Nanobody mutations against an Aeromonas antitoxin domain

The target was the Aeromonas antitoxin Xre-like helix-turn-helix domain-containing protein.

Target sequence: MAATASLPRQQPAVDPSKALPVVFRILDKWQCSTDEQLRLLGITSRSTLNKYKEASGGIRLSADLQERMSYLLNIHKSLRLLFSLDESIYGWVRKPNSHPFFAGRSAMEVMQGGRVADLYEVATRLHAWRGEMA

Starting nanobody, numbered sequentially along the chain: EVQLVESGGGLVQPGGSLRLSCAASGFPIRNYIMAWFRQAPGKEREFVAESANRFAINYGASVVGRFTMSRDDSKNTVYLQMNSLRAEDTAVYYCAALPNKDVGGPFQYWGQGTLVTVSS

Computed backbone of the complex, before any changes:
Amino acid sequence: MAATASLPRQQPAVDPSKALPVVFRILDKWQCSTDEQLRLLGITSRSTLNKYKEASGGIRLSADLQERMSYLLNIHKSLRLLFSLDESIYGWVRKPNSHPFFAGRSAMEVMQGGRVADLYEVATRLHAWRGEMA
Amino acid sequence: EVQLVESGGGLVQPGGSLRLSCAASGFPIRNYIMAWFRQAPGKEREFVAESANRFAINYGASVVGRFTMSRDDSKNTVYLQMNSLRAEDTAVYYCAALPNKDVGGPFQYWGQGTLVTVSS
Repeated sequence: MAATASLPRQQPAVDPSKALPVVFRILDKWQCSTDEQLRLLGITSRSTLNKYKEASGGIRLSADLQERMSYLLNIHKSLRLLFSLDESIYGWVRKPNSHPFFAGRSAMEVMQGGRVADLYEVATRLHAWRGEMA
Repeated sequence: EVQLVESGGGLVQPGGSLRLSCAASGFPIRNYIMAWFRQAPGKEREFVAESANRFAINYGASVVGRFTMSRDDSKNTVYLQMNSLRAEDTAVYYCAALPNKDVGGPFQYWGQGTLVTVSS
């Protein structure tokens, strides 16, 4: 049983809250609504989301949020390695996907399930697809 | 010598279907992002589809749901299945390739194109 496993978290950041601006820029390019951002980040209030959007570091983040941010960053990194065009890099998450895991759903539809595991499943599949490019 | 040769173009009625092929030689497509573009007379070249492998595929907004890109690495060929064709799909269709190691840059290899005409 070979696990190519949970590679998304093997590159720990210095201050995790310093990744917040990058994460929000990605979500903006994915054209996420406020509600979609709340679901992706596991945040329950708009005021907390807005606080994080204005942060430039030095904020304590829950382990759950840090893990979610790690998977979102890994998803973006994988898309930049798998696709050459911005339309694809930022548009793929909304396109219906016939791969058996997605079963006609888009990656965004899967990730809107709200669980950390939903992000993990998308991140690990994209990461594995990078290995098929070798 | 790297070469991409498109085929399968032709005249088709609206609502019809065509399947384009792009045979690659001089390199194994499994190490390349492969793409389809099209250019109608007097228009800018338009993105149609790109694929890094059999799973990582994306489509242009104007064709999503109607066109399907696939690849057969064993035959070193990519395909574009075009369904529900419309007059605005009339264009010269080009196959393009970009080595995986050069992702982020422009497509490096282009075919000569194959003409698709959708007309009654």

However plausible they seem, all structures and binding effects here were computed, not measured.

1. N58->V, in CDR2, greatly reduced predicted binding. N58 had rested against target F83 and S88 and hydrogen-bonded to S88 and K95. Valine's side chain cannot form those bonds, but the variant had no reliable pose, leaving the cause uncertain.

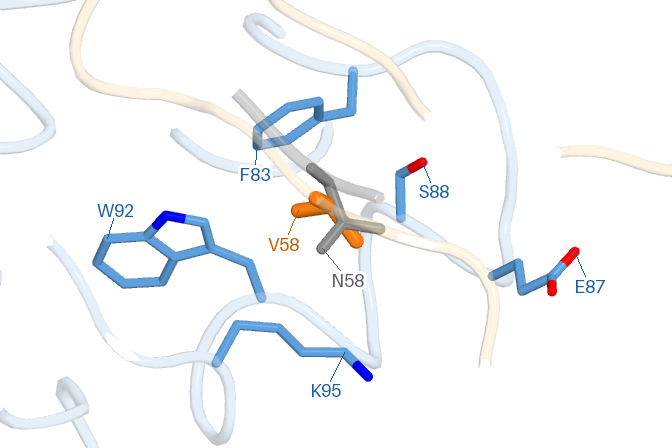
N58->V near target F83, S88 and K95, with the old side chain gray, the new one orange and target residues blue. The close-ups each come from a single predicted structure, whose polar contacts are dashed; the text counts only contacts that most of the models share.

2. Y59->E, also in CDR2, gave a far better predicted binder. Tyrosine had hydrogen-bonded to target K95 through its own backbone, whereas glutamate formed a salt bridge with that lysine. The pairing of opposite charges probably explained the gain, and this variant became the parent sequence.

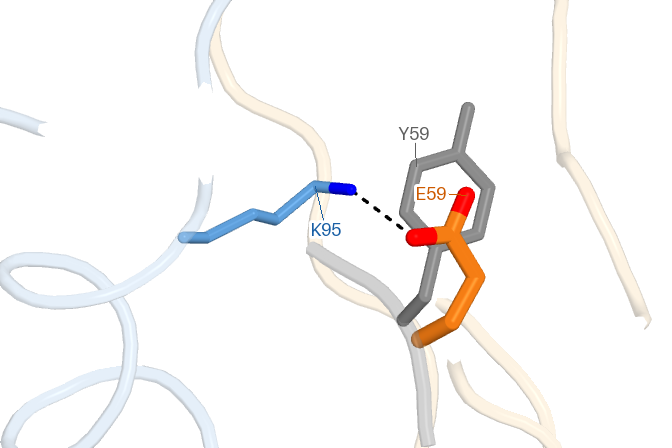
Y59->E beside target K95.

3. With E59->Y and N100->P together, predicted affinity decreased sharply. The salt bridge to target K95 reverted to a backbone hydrogen bond. In CDR3, proline lost N100's packing against target M133 and its hydrogen bond to that residue's backbone. The reversal at 59 was already known to be costly, so proline's share was unclear.

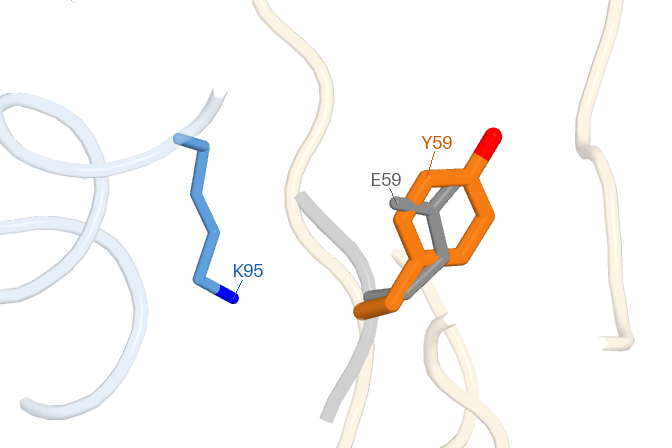
E59->Y beside target K95.

4. E59->D reduced predicted binding. Aspartate kept the negative charge but made only a backbone hydrogen bond to target K95. Being one methylene shorter, it probably could not reach far enough for the salt bridge.

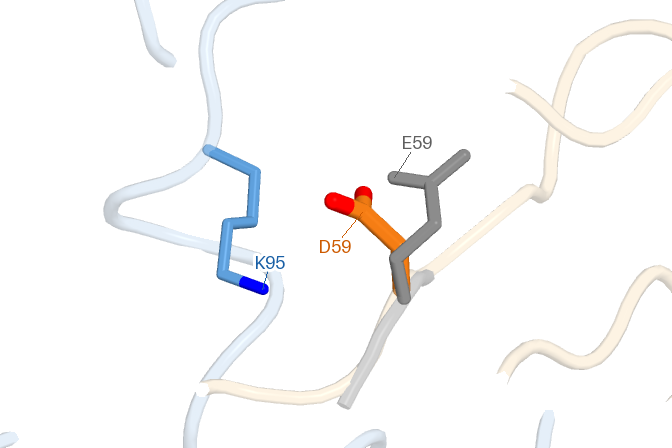
E59->D beside target K95.

5. A52->L with N100->I made a much poorer predicted binder. In CDR2, A52 had touched target L82 and M133, but the larger leucine retained only L82. Isoleucine lost N100's packing and hydrogen bond with M133. Both mutations removed contact with the same methionine, and either could have been responsible.

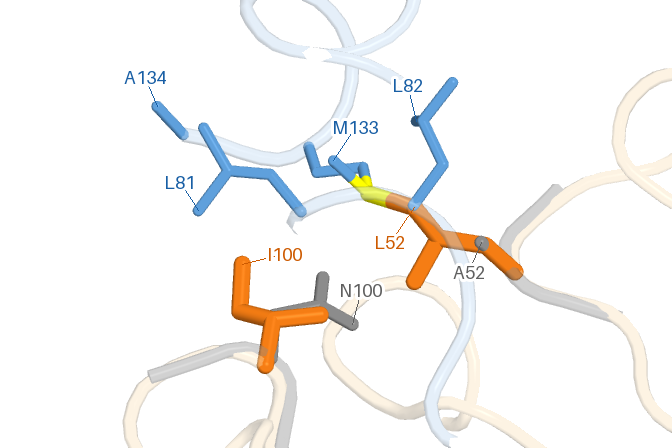
A52->L and N100->I near target L81, L82, M133 and A134.

6. N58->L was expected to reduce affinity substantially. In this parent sequence, N58 touched and hydrogen-bonded to target S88. Leucine spread across S88, G91, W92 and K95 without that bond, and its wider contact evidently did not make up for the change.

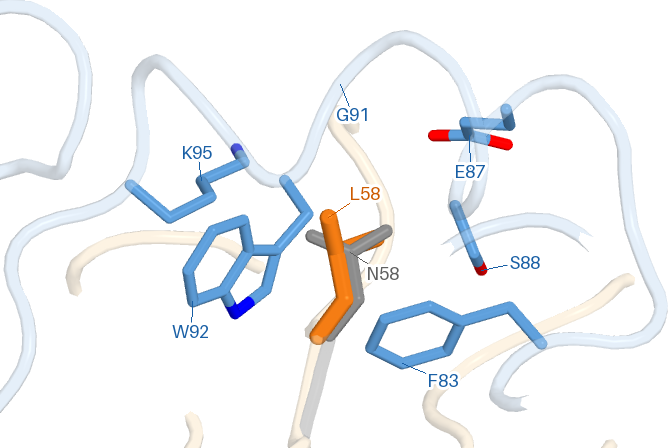
N58->L near target S88, G91, W92 and K95.

7. Predicted binding was greatly reduced by N31->M with F55->A. In CDR1, methionine only grazed target M133 and A134, as asparagine had. In CDR2, F55 had lain against target H99 and W129, with its backbone hydrogen-bonded to N97, and alanine kept only W129. Losing the aromatic ring seemed the likelier cause, though neither mutation was tested alone.

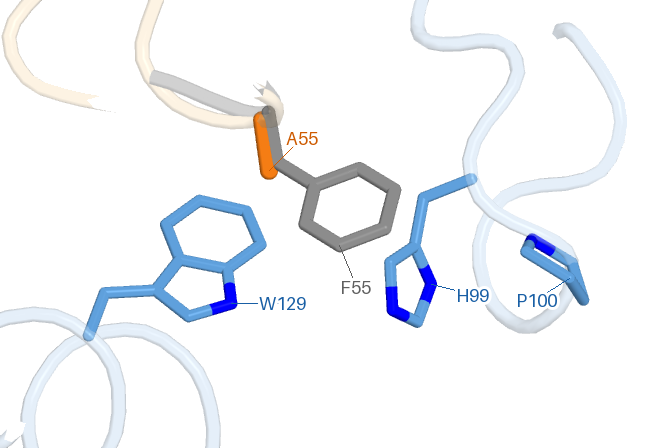
F55->A near target H99, P100 and W129.

8. D102->R left predicted binding essentially unchanged. Neither side chain at this CDR3 position made lasting contact with the target, which probably explained why even a charge reversal was tolerated. The parent sequence kept D102.

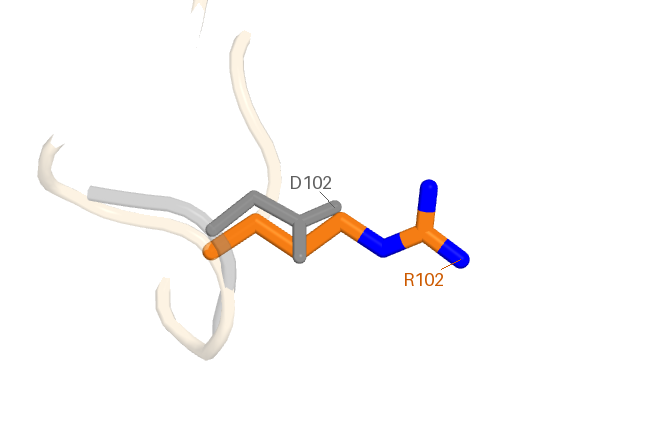
D102->R, with no target residue close enough to be drawn.

9. A56->E, in CDR2, caused a large decrease in predicted affinity. Alanine had sat against target W129, and the variant could not be placed with confidence. A longer, charged side chain may have been hard to accommodate on this largely hydrophobic surface.

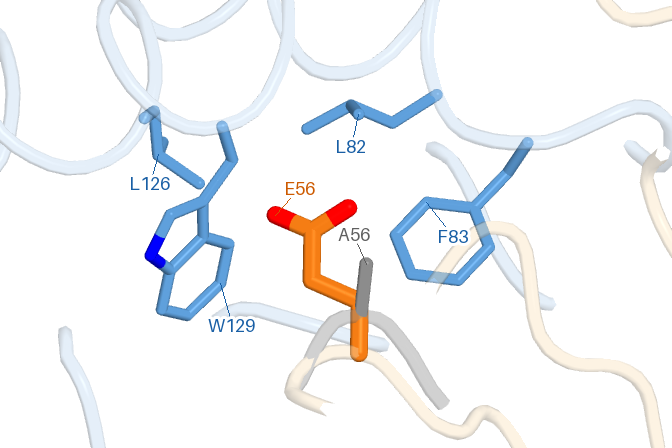
A56->E laid onto the earlier design's pose, near target L82, F83, L126 and W129.

10. E50->D yielded a far poorer predicted binder. From CDR2, E50 had hydrogen-bonded to the backbone of target S84 and L85 and to the S84 and S88 side chains, while touching F83 and both serines. Aspartate retained just the F83 contact and the S88 bond. The shorter side chain apparently could not reach the loop backbone, and new packing elsewhere did not compensate.

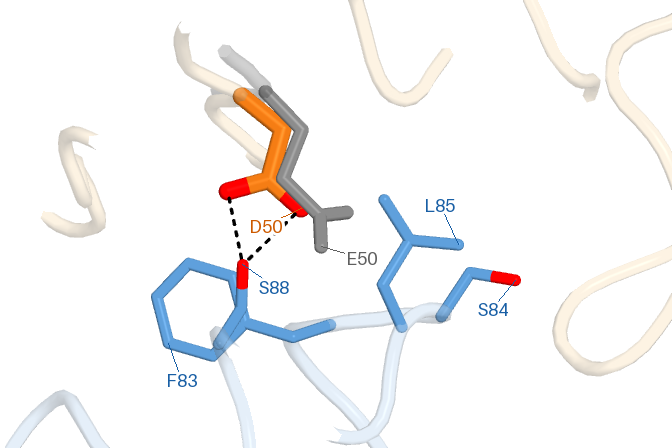
E50->D near target F83, S84, L85 and S88.

11. After L98->I in CDR3, predicted affinity was about the same. Leucine had only brushed target S84, and isoleucine made no persistent contact. The binder's E50 also lost its bond to the S84 side chain, suggesting that this part of its network was dispensable. L98 was retained.

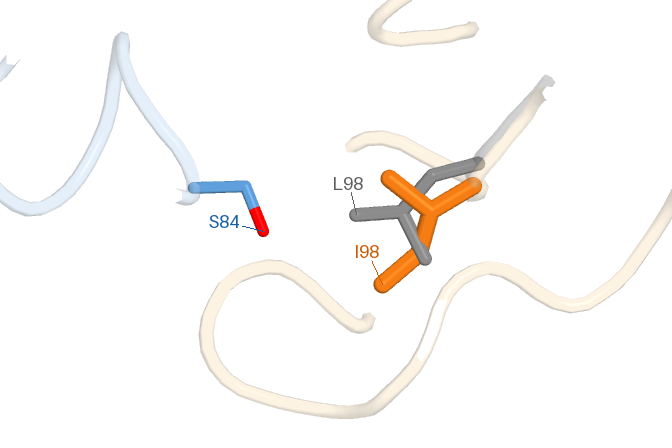
L98->I near target S84.

12. V103->E, in CDR3, decreased predicted affinity. Both residues lay against target L81, so the contacts did not explain the drop. Placing a carboxylate beside a leucine may have cost it favorable interactions with water.

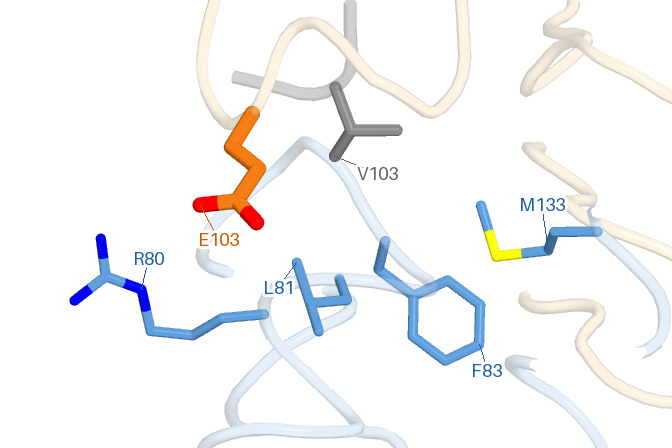
V103->E near target R80, L81, F83 and M133.

13. With V103->T, predicted binding was effectively unchanged. Threonine, uncharged and shaped much like valine, preserved the contact with target L81. A hydroxyl thus seemed acceptable here, but the parent sequence kept valine.

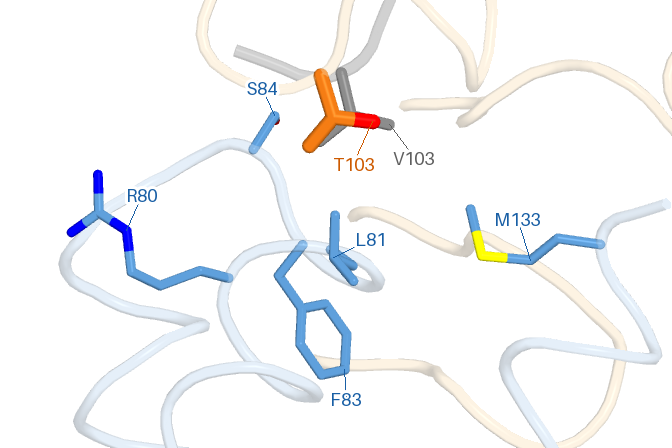
V103->T near target L81 and its neighbors.

14. Combining A56->Y and F107->L was expected to reduce affinity greatly. Tyrosine extended alanine's contact with target W129 to L82, F83, W92 and L126, and hydrogen-bonded to W129. In CDR3, however, leucine lost F107's contact with target S84, and N100 lost its bond to the M133 backbone. The bulky tyrosine may have shifted the binder, or F107 may have been needed; the trial could not separate these.

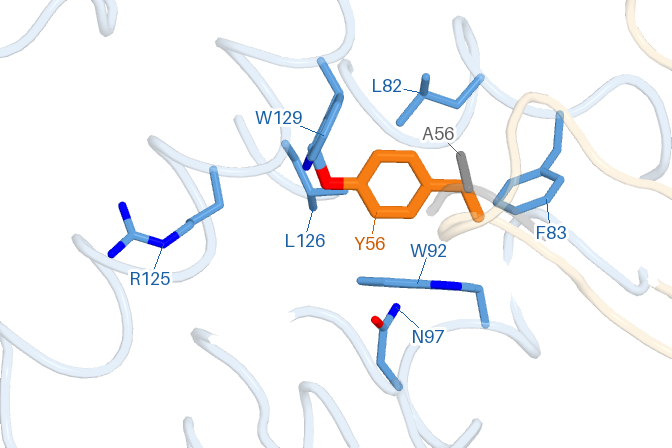
A56->Y near target L82, F83, W92, L126 and W129.

15. N31->Y with R54->N improved predicted binding. Tyrosine settled against target M133 and A134, which asparagine had only skimmed, and the backbone of the binder's F55 gained a hydrogen bond to target W92. Position 54 in CDR2 made no stable contact before or after. The ring's packing was a plausible cause, but an indirect effect of removing the arginine remained possible. Both mutations entered the parent sequence.

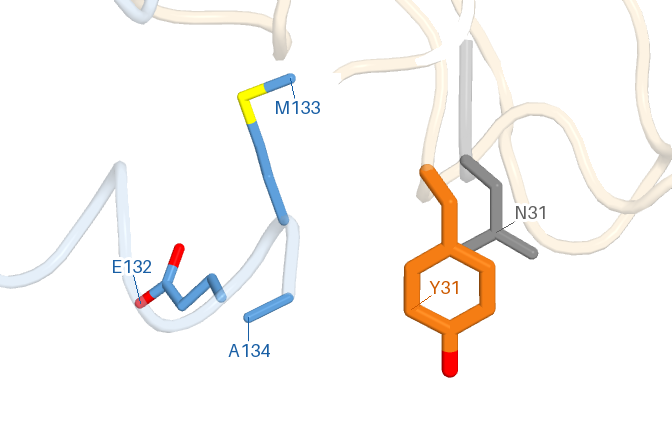
N31->Y near target E132, M133 and A134.

16. N58->Y increased predicted affinity. Tyrosine gave up the hydrogen bond to target S88 but lay along E87, S88, G91 and W92, while the neighboring binder residue I57 gained a backbone hydrogen bond to target K95. A flat ring may have fitted the helical surface left open by G91 better than branched valine or leucine had in earlier backgrounds. Y58 joined the parent sequence.

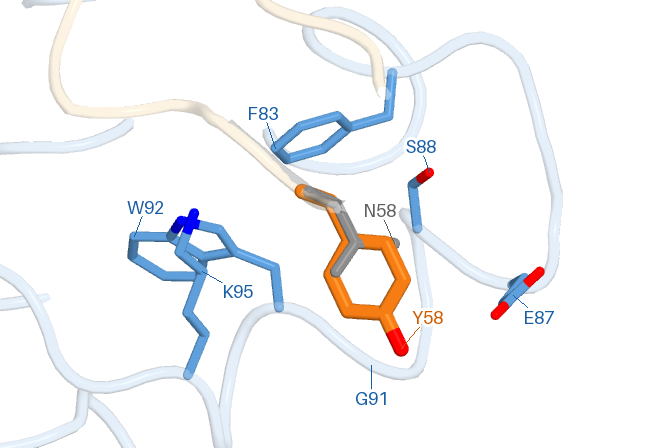
Y58 replacing N58 near target E87, S88, G91 and W92.

17. Y58->S with E59->Y produced a poorer predicted binder. Serine touched target F83 and S88 and hydrogen-bonded to S88 and K95, but lost the ring's contacts with E87, G91 and W92. The K95 salt bridge disappeared, as did the binder's F55 backbone bonds to target W92 and N97. Since tyrosine at 59 had already fared worse than glutamate, serine's own effect remained uncertain.

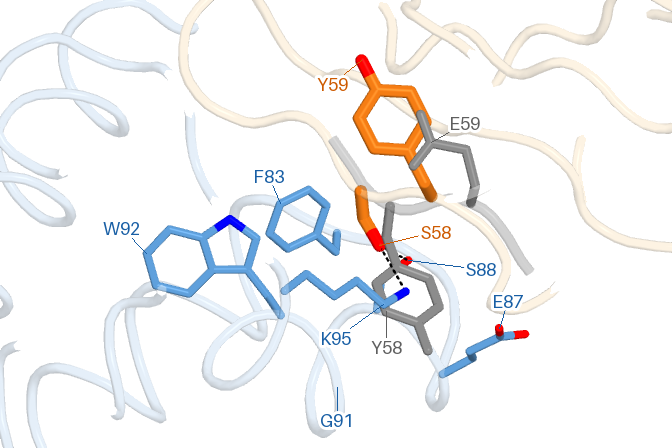
Y58->S and E59->Y near target F83, E87, S88, G91, W92 and K95.

18. V103->K was expected to reduce affinity. Lysine kept valine's contact with target L81, hydrogen-bonded to its backbone and reached F83 and S84. Elsewhere, the binder's I33 lost contact with target F83, and F55 lost its backbone bonds to W92 and N97. Together with the glutamate and threonine results, this suggested that position 103 suited a compact, uncharged residue.

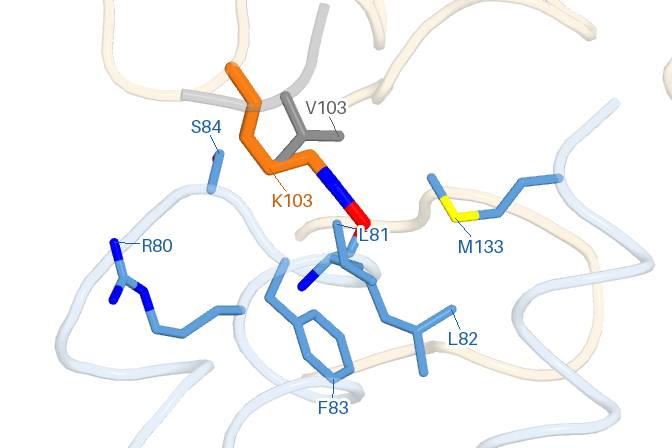
V103->K near target L81, F83 and S84.

The best design came from trial 16 and carried N31->Y, R54->N, Y58 in place of N58, and Y59->E. It was a far better predicted binder than the starting nanobody, with a confidently modelled interface.

Final sequence: EVQLVESGGGLVQPGGSLRLSCAASGFPIRYYIMAWFRQAPGKEREFVAESANNFAIYEGASVVGRFTMSRDDSKNTVYLQMNSLRAEDTAVYYCAALPNKDVGGPFQYWGQGTLVTVSS

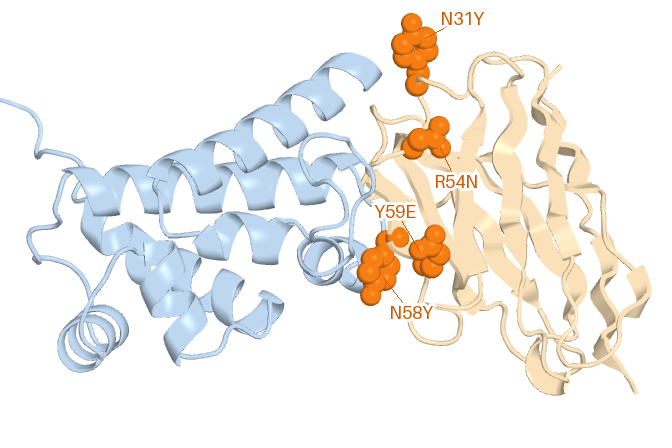
The final complex, with the target pale blue, the binder pale orange and side chains that differ from the start shown as orange spheres.

The predictions favored an interface built mainly on CDR2, with glutamate at both 50 and 59. E50 engaged the target's S84–L85 backbone and S88, while E59 paired with target K95, and aspartate appeared too short for either role. Tyrosine was the best residue tried at 58, covering the target helix around G91 and W92.

Less certainly, because the evidence came largely from paired mutations, the predictions favored small residues at binder positions 52 and 56, beside target L82, F83 and W129. The same caution applied to F55 against target H99 and W129, Y31 and N100 against target M133, and F107 against target S84. Valine or threonine suited binder position 103 beside target L81, while 98 and 102 tolerated the mutations tried.

The predictions argued against shortening either glutamate, putting valine or leucine at 58, or placing long, charged side chains at 56 or 103. Extra contacts at a mutated position did not by themselves mean better predicted binding, particularly when established interactions were lost.